The surface that the binder covered on MORN repeat-containing protein 1, a chordate protein, was a stretch of beta strands and their connecting loops. The starting binder was a helical miniprotein of 67 residues. All structures and outcomes here were computed, and none was tested by experiment.

Target sequence: MEVAKQNYYVGETSNQLRDGYGVYYYANRFFRYEGDWVKGKKHGHGKLLMKDGSYYEGEFKDGEIDGHGFRKWEATGDNYSGEFLKGEMHGHGVMNYADGSQYRGEFDHNQRHGTGVLTDRGGNEYEGAWYKNKKHGQGVQTFL

Starting binder: MSFFEKMLEALKKTAKISKEDADDLKLIFRLFKSDEEFSKLPPEAKKAFEEYFKENLSPEDFEEALR

In silico complex, binder last:
């Protein structure tokens, strides 16, 4: 292919740095960022799109996914709304699974952790402790 | 290691990609919940990643990372 596959930016600048609103096209052509920039780094609100339709939309701080955001996984149909730290689900959030179940609670390093409630499509729920995505310790199961 | 972990490691050893772009790729790859999530990408998306890595790695480095 004759066109060079390079990262490039279309948007606002200040002092020759990306600053303001802009779109960054990655050389891999799988990822695209649309959103805010400060002194050449993603910062503020932005959307990181993937070619398969997956995306992250939410807060960025100093080039990192950090703060409150939304993530859609196109391959599975899952989505997450909540806190992120350095690109990973962290703190409190809500995961909606494609099978109709939902987890609301704490996350650590992308895994259900701490305290949370898992509700299945039928309304059965488990409220209790979680460790590395698994029910852990003590909890209460409620059947409908 | 997953396919993408191997490819990212290989990219870090080359001078062809900027530090900023390498850091962005690390961030992006951390968005995957697990190696299994990445393996479930549509064939076309996986092909796009493979083409990207082939263009930014020597054939020797790319083949080694596939193992």
């Amino acid at each position: 292919m004759e066109v060079a596959k390079q990262n490039y930016y279309v948007g606002e600048t200040s002092n020759q740095l990306r600053d303001g609103y802009g779109v960054y096209y990655y050389a891999n052509r799988f990822f695209r960022y649309e959103g805010d920039w400060v002194k050449g780094k993603k910062h503020g609100h932005g959307k990181l799109l993937m070619k398969d339709g997956s995306y992250y939309e939410g807060e960025f701080k100093d080039g990192e996914i950090d703060g409150h955001g939304f993530r859609k996984w196109e391959a599975t149909g899952d989505n997450y709304s909540g806190e992120f730290l350095k690109g990973e689900m962290h703190g409190h959030g809500v995961m909606n699974y494609a099978d109709g179940s939902q987890y609301r609670g704490e996350f650590d390093h992308n895994q259900r952790h701490g305290t949370g409630v898992l509700t299945d499509r039928g309304g059965n729920e488990y409220e209790g402790a979680w460790y590395k995505n698994k029910k852990h310790g003590q909890g209460v199961q409620t059947f409908l | 290691m997953s396919f993408f972990e191997k490819m990212l490691e290989a990219l870090k050893k080359t001078a062809k990609i900027s530090k900023e772009d390498a850091d962005d790729l690390k961030l992006i790859f951390r968005l995957f919940k697990s190696d299994e999530e990445f393996s479930k990408l549509p064939p076309e998306a996986k092909k796009a990643f493979e083409e990207y890595f082939k263009e930014n790695l020597s054939p020797e480095d790319f083949e080694e990372a596939l193992r």

Edits always refer to binder residues, and each design was built from, and compared with, the best design so far.

## Design 1

When Asp21Gln and Asp24Asn were introduced into the starting binder, predicted binding declined. Both removed a negative charge from helix 2. Neither this design nor the start had a reliable placement on the target, so contacts could not explain the decline.

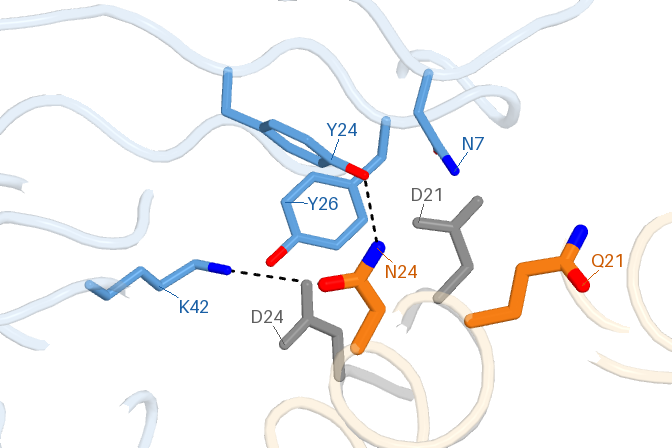
Asp21Gln and Asp24Asn, with old side chains gray, new ones orange, and target Asn7, Tyr24, Tyr26 and Lys42 blue. Throughout, dashed lines are the polar contacts of just the one model drawn; the text goes by what most predictions agree on, which may be fewer bonds.

## Design 2

The verdict on Lys33Leu and Glu55Trp was reduced predicted binding. Hydrophobic side chains replaced charged ones in a loop and helix 4, and the binder's position stayed uncertain.

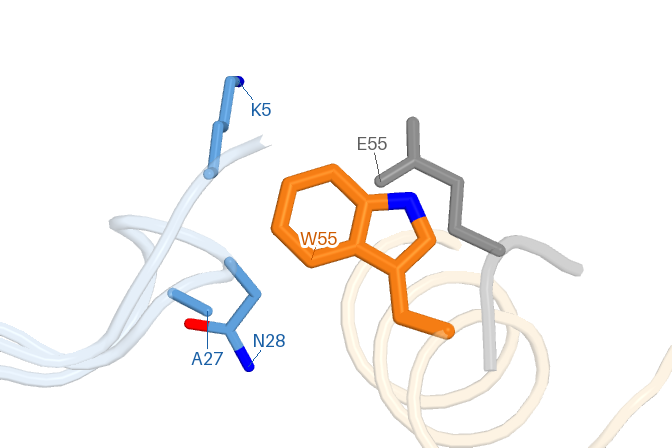
Glu55Trp with target Lys5, Ala27 and Asn28.

## Design 3

Against the target, Ala45Val made for an essentially unchanged binder in the prediction. The extra bulk in helix 4 brought no dependable docking, and the edit was dropped.

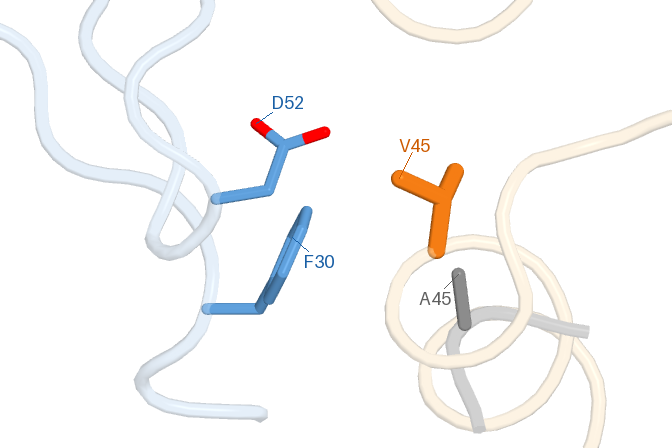
Ala45Val with target Phe30 and Asp52, the old binder laid onto the new pose.

## Design 4

When Glu55Asn was introduced, predicted binding held about steady. A shorter, neutral side chain at this helix 4 position left the interface undefined.

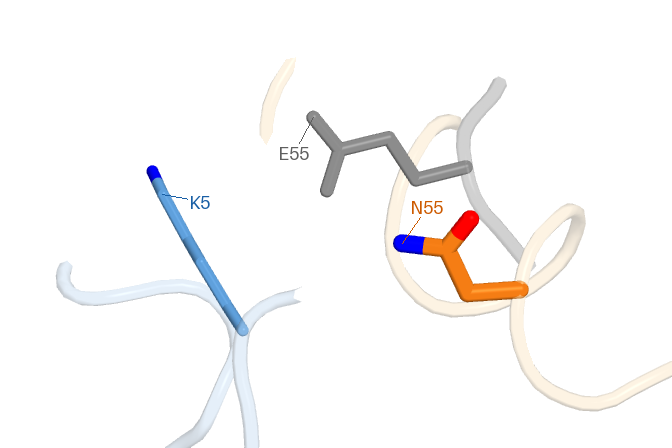
Glu55Asn with target Lys5.

## Design 5

The verdict on Glu55Asp was little change in computed binding. Shortening the side chain while keeping its charge did no more to settle the binder.

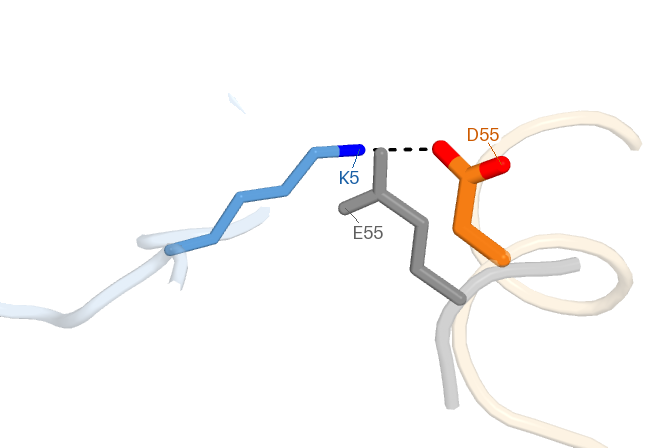
Glu55Asp with target Lys5.

## Design 6

Leu31Gln, Leu41Gln and Phe49Trp made for about the same predicted binding. Polar amides replaced leucines in helix 2 and a loop, and a helix 4 ring grew, but no trustworthy complex emerged.

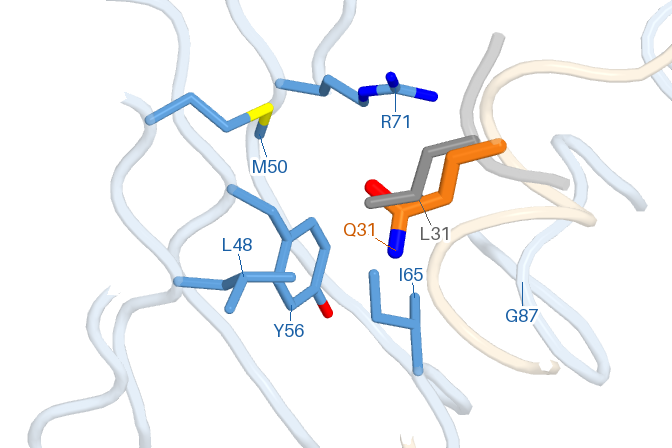
Leu31Gln with target Leu48, Met50, Tyr56, Ile65 and Arg71.

## Design 7

When Glu20Gln, Leu27Phe and Phe49Met were introduced, modelled binding stayed roughly level. Helix 2 lost a charge and gained a ring, helix 4 lost a ring, and the placement remained unresolved.

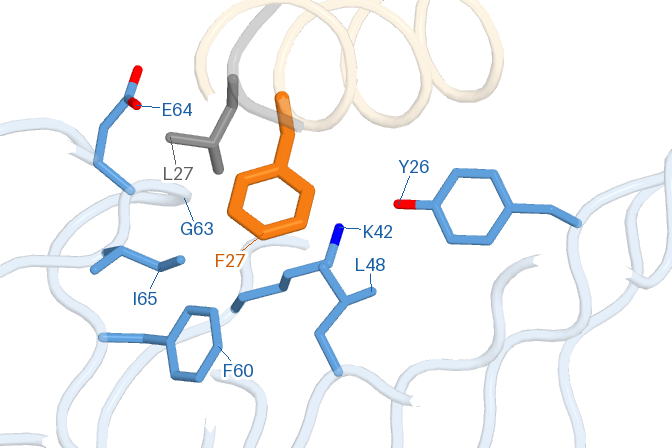
Leu27Phe with target Tyr26, Lys42, Leu48, Phe60 and Ile65.

## Design 8

The verdict on Glu20Leu and Leu27His was weaker predicted binding. Helix 2 became more hydrophobic at one position and more polar at the other. Without a credible pose, the cause was unclear.

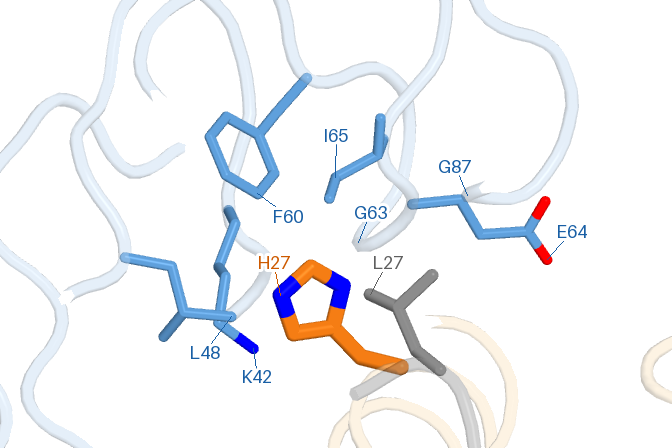
Leu27His with target Lys42, Leu48, Phe60, Glu64 and Ile65.

## Design 9

Ile28Leu made for a similar binder by prediction. Moving the branch point of this helix 2 side chain preserved its size and gave no firm docking.

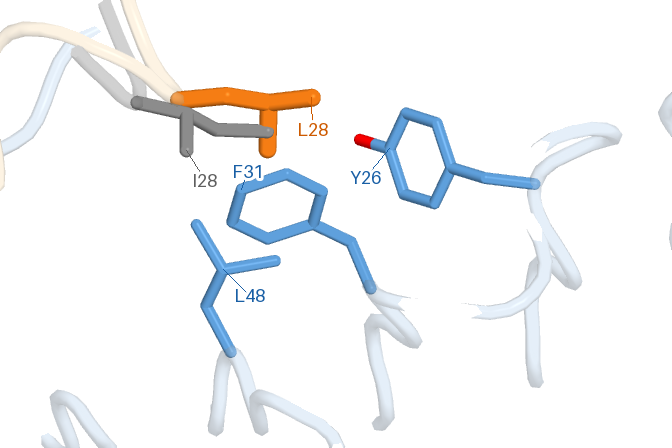
Ile28Leu with target Tyr26, Phe31 and Leu48.

## Design 10

When Asp21Asn was introduced, predicted binding hardly moved. Neutralizing this helix 2 acid left the pose in doubt, and the start remained the best design so far.

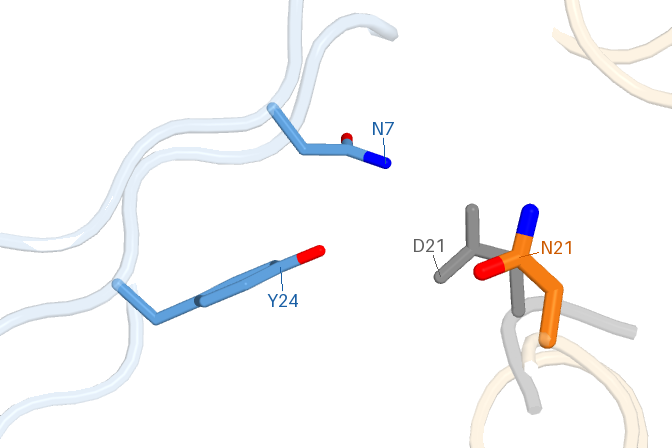
Asp21Asn with target Asn7 and Tyr24.

## Design 11

The verdict on Ile28Phe was improved predicted binding, and the edit was kept. The binder now had a well-defined position, with the new ring on helix 2 resting against target Tyr26, Phe31 and Leu48. Since leucine had made no difference here, hydrophobicity alone seemed insufficient. A larger, flat ring probably covered this aromatic and aliphatic patch more fully.

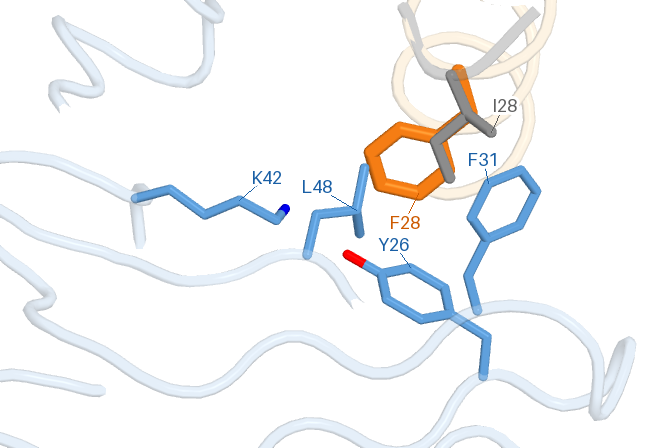
Ile28Phe with target Tyr26, Phe31, Lys42 and Leu48.

## Design 12

Leu27Met made for a better predicted binder and was carried forward. Leucine at this helix 2 position had touched target Ile65, whereas methionine also reached Glu64, Lys86 and Gly87. Its long, flexible chain may have followed the surface more closely. The rings tried here had not helped, though they came with other edits and before a pose was established.

Elsewhere, binder Asp21 and the backbone of binder Arg30 gained hydrogen bonds to target Tyr24 and Asn110, respectively. Binder Leu25 met target Phe31 as binder Phe32 left it.

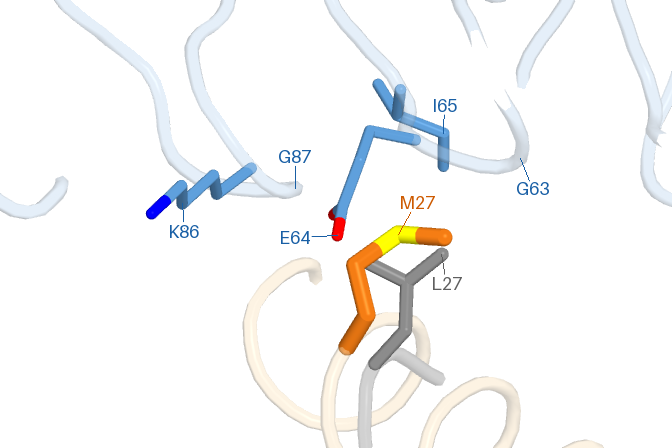
Leu27Met with target Gly63, Glu64, Ile65, Lys86 and Gly87.

## Design 13

When Asp24Lys was introduced, predicted binding fell sharply. The aspartate on helix 2 had lain against target Tyr26, hydrogen-bonded to it, and formed a salt bridge with target Lys42. With lysine, the binder could no longer be placed reliably. Losing that acid, and setting a positive charge near Lys42, was the likely cause. The decline in design 1, which included Asp24Asn, fitted this reading.

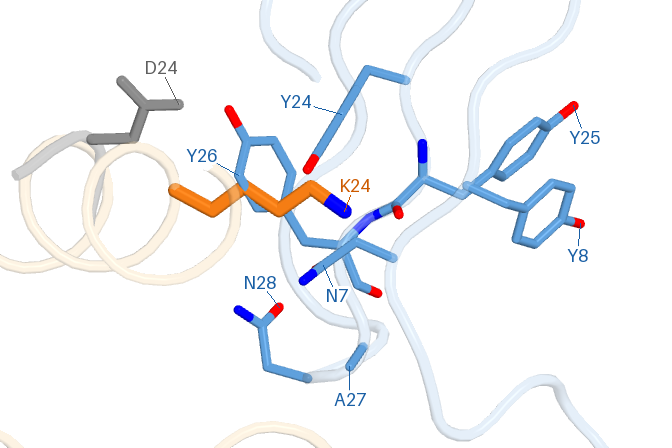
Asp24Lys with target Asn7, Tyr24, Tyr26 and Asn28, the variant laid onto the earlier design's pose.

## Design 14

The verdict on Glu44Arg and Tyr52Val was greatly reduced predicted binding. Both sat in helix 4. Position 44 only grazed target Lys51 with either charge. The tyrosine had covered target Ala27 and Asn28, but the smaller valine reached only Asn28.

Binder Glu37 also lost its salt bridge to target Arg71 and its contact with Trp73, and binder Met27 left target Gly87. A new salt bridge from binder Glu55 to target Lys5 did not compensate. This design could not separate the effects of its edits.

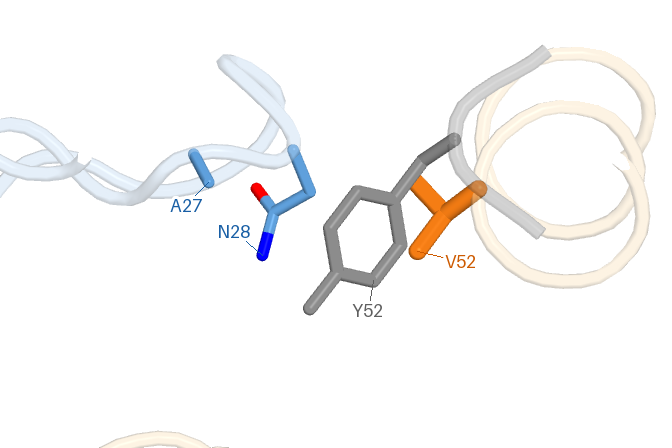
Tyr52Val with target Ala27 and Asn28.

## Design 15

Ala48Ser and Glu51Asp made for a better predicted binder, and both helix 4 edits were kept. Serine lay against target Lys51, as alanine had. The shorter aspartate gave up glutamate's salt bridge with target Arg29 and merely brushed that residue. The contacts did not explain the gain, but suggested that this salt bridge was dispensable.

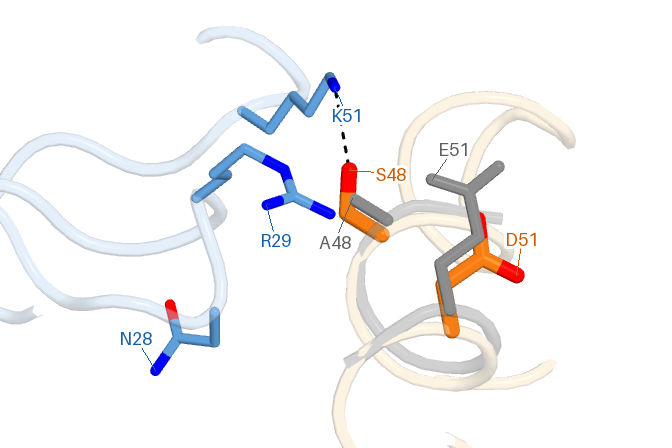
Ala48Ser and Glu51Asp with target Asn28, Arg29 and Lys51.

## Design 16

When Leu31Phe was introduced, predicted binding declined. The leucine on helix 2 had nestled against target Tyr56, Ile65, Arg71 and Gly87. Phenylalanine kept these neighbours and added Leu48 and Met50, while the backbone hydrogen bond moved from target Arg71 to Trp73.

However, binder Arg30 lost its contact with target Gly87 and its salt bridge to Glu88, and binder Glu37 lost its salt bridge to target Arg71. The ring may have shifted the helix, gaining packing at the expense of nearby charge pairs.

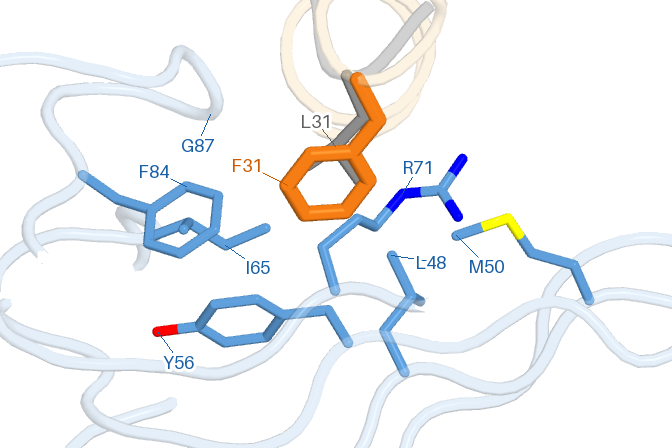
Leu31Phe with target Leu48, Met50, Tyr56, Ile65 and Arg71.

## Design 17

The verdict on Lys6Arg, Asp21Glu and Asn56Arg was improved predicted binding, and all were retained. Position 6, in helix 1, made no lasting target contact before or after. In helix 2, Glu21 kept the aspartate's hydrogen bond to target Asn7 but lost the one to Tyr24. In helix 4, Arg56 just reached target Lys5 and Ala27, where asparagine had lacked a steady partner.

Binder Lys33 also traded a salt bridge with target Asp78 for packing against Asn110. These mixed changes offered no clear explanation.

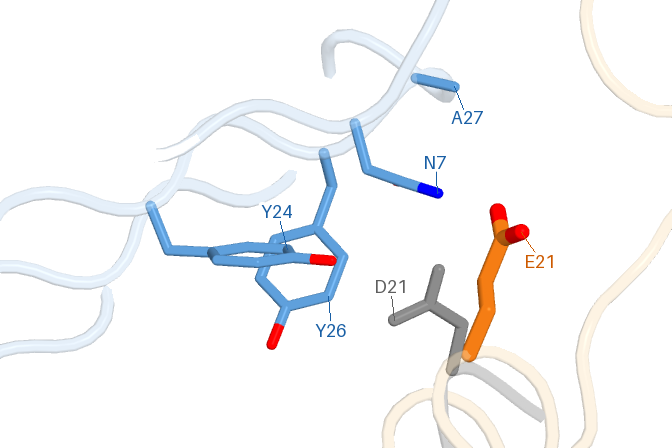
Asp21Glu with target Asn7, Tyr24, Tyr26 and Ala27.

## Design 18

Tyr52Ile made for a far worse predicted binder. Like valine, isoleucine kept target Asn28 but lost Ala27. Binder Glu44 gained contact with target Phe30, but binder Leu25 and Phe29 left target Phe31, and binder Arg30 lost its hydrogen bond to the backbone of target Lys86.

This lone edit showed that replacing the tyrosine was enough to do serious damage in the model. Its broad ring probably braced helix 4 against the target loop, helping to hold helix 2 in place as smaller, beta-branched side chains could not.

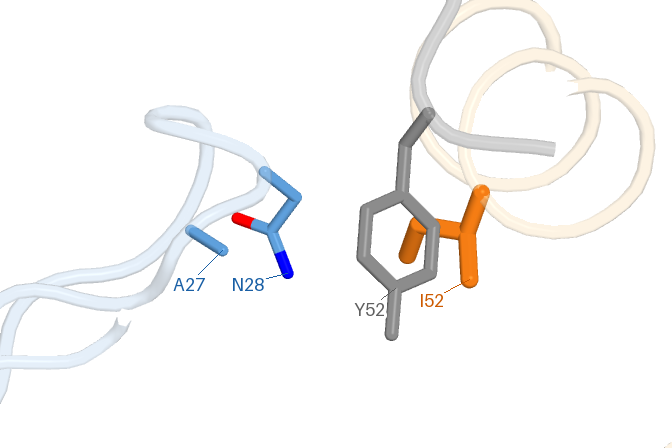
Tyr52Ile with target Ala27 and Asn28.

## Design 19

When Glu44Asp and Phe49Asn were introduced, predicted binding improved, and both helix 4 edits were kept. Position 44 still made only glancing contact with target Lys51. Binder Phe49 had pressed against target Phe30 and Phe31. Asparagine gave up Phe31, kept Phe30 and added a hydrogen bond to target Asn28, while binder Glu55 gained a salt bridge to target Lys5. A small amide may have suited this boundary between aromatic and polar surface, although neither edit was tested alone.

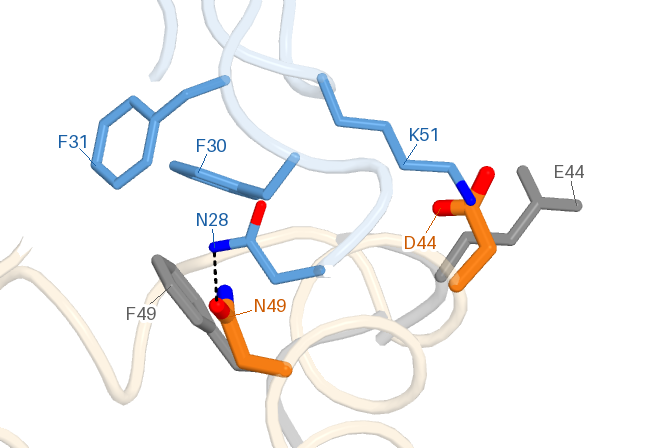
Phe49Asn and Glu44Asp with target Asn28, Phe30, Phe31 and Lys51.

## The overall best design

Design 19 was the overall best, with a confidently modelled interface and far better predicted binding than the start. It carried Lys6Arg, Asp21Glu, Leu27Met, Ile28Phe, Glu44Asp, Ala48Ser, Phe49Asn, Glu51Asp and Asn56Arg.

Final binder: MSFFERMLEALKKTAKISKEEADDLKMFFRLFKSDEEFSKLPPDAKKSNEDYFKERLSPEDFEEALR

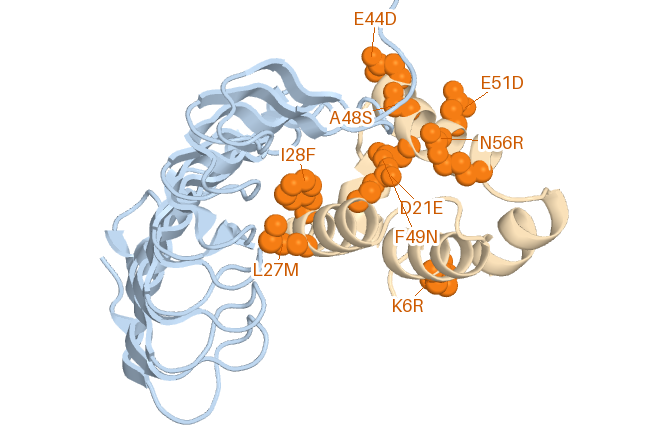
The whole final complex, with the target pale blue, the binder pale orange, and side chains differing from the start as orange spheres.

## What the target wanted

The predictions favored a hydrophobic face on binder helix 2: an aromatic ring at 28 against target Tyr26, Phe31 and Leu48, a flexible methionine at 27 by target Ile65, and leucine at 31. Binder Leu25, Phe29 and Phe32 also covered target Phe31.

Around this core, the models favored an acid at binder position 24, facing target Tyr26 and Lys42. Binder Glu20, Glu37 and Glu55 paired with target Arg18, Arg71 and Lys5, respectively, though their individual worth was not established. On helix 4, the predictions favored tyrosine at 52 across target Ala27 and Asn28. Small polar residues at 48 and 49 hydrogen-bonded to target Lys51 and Asn28, but each had arrived with another edit.

The choices to avoid, on these predictions, were a positive charge at binder position 24, a small branched side chain at 52, and phenylalanine at 31.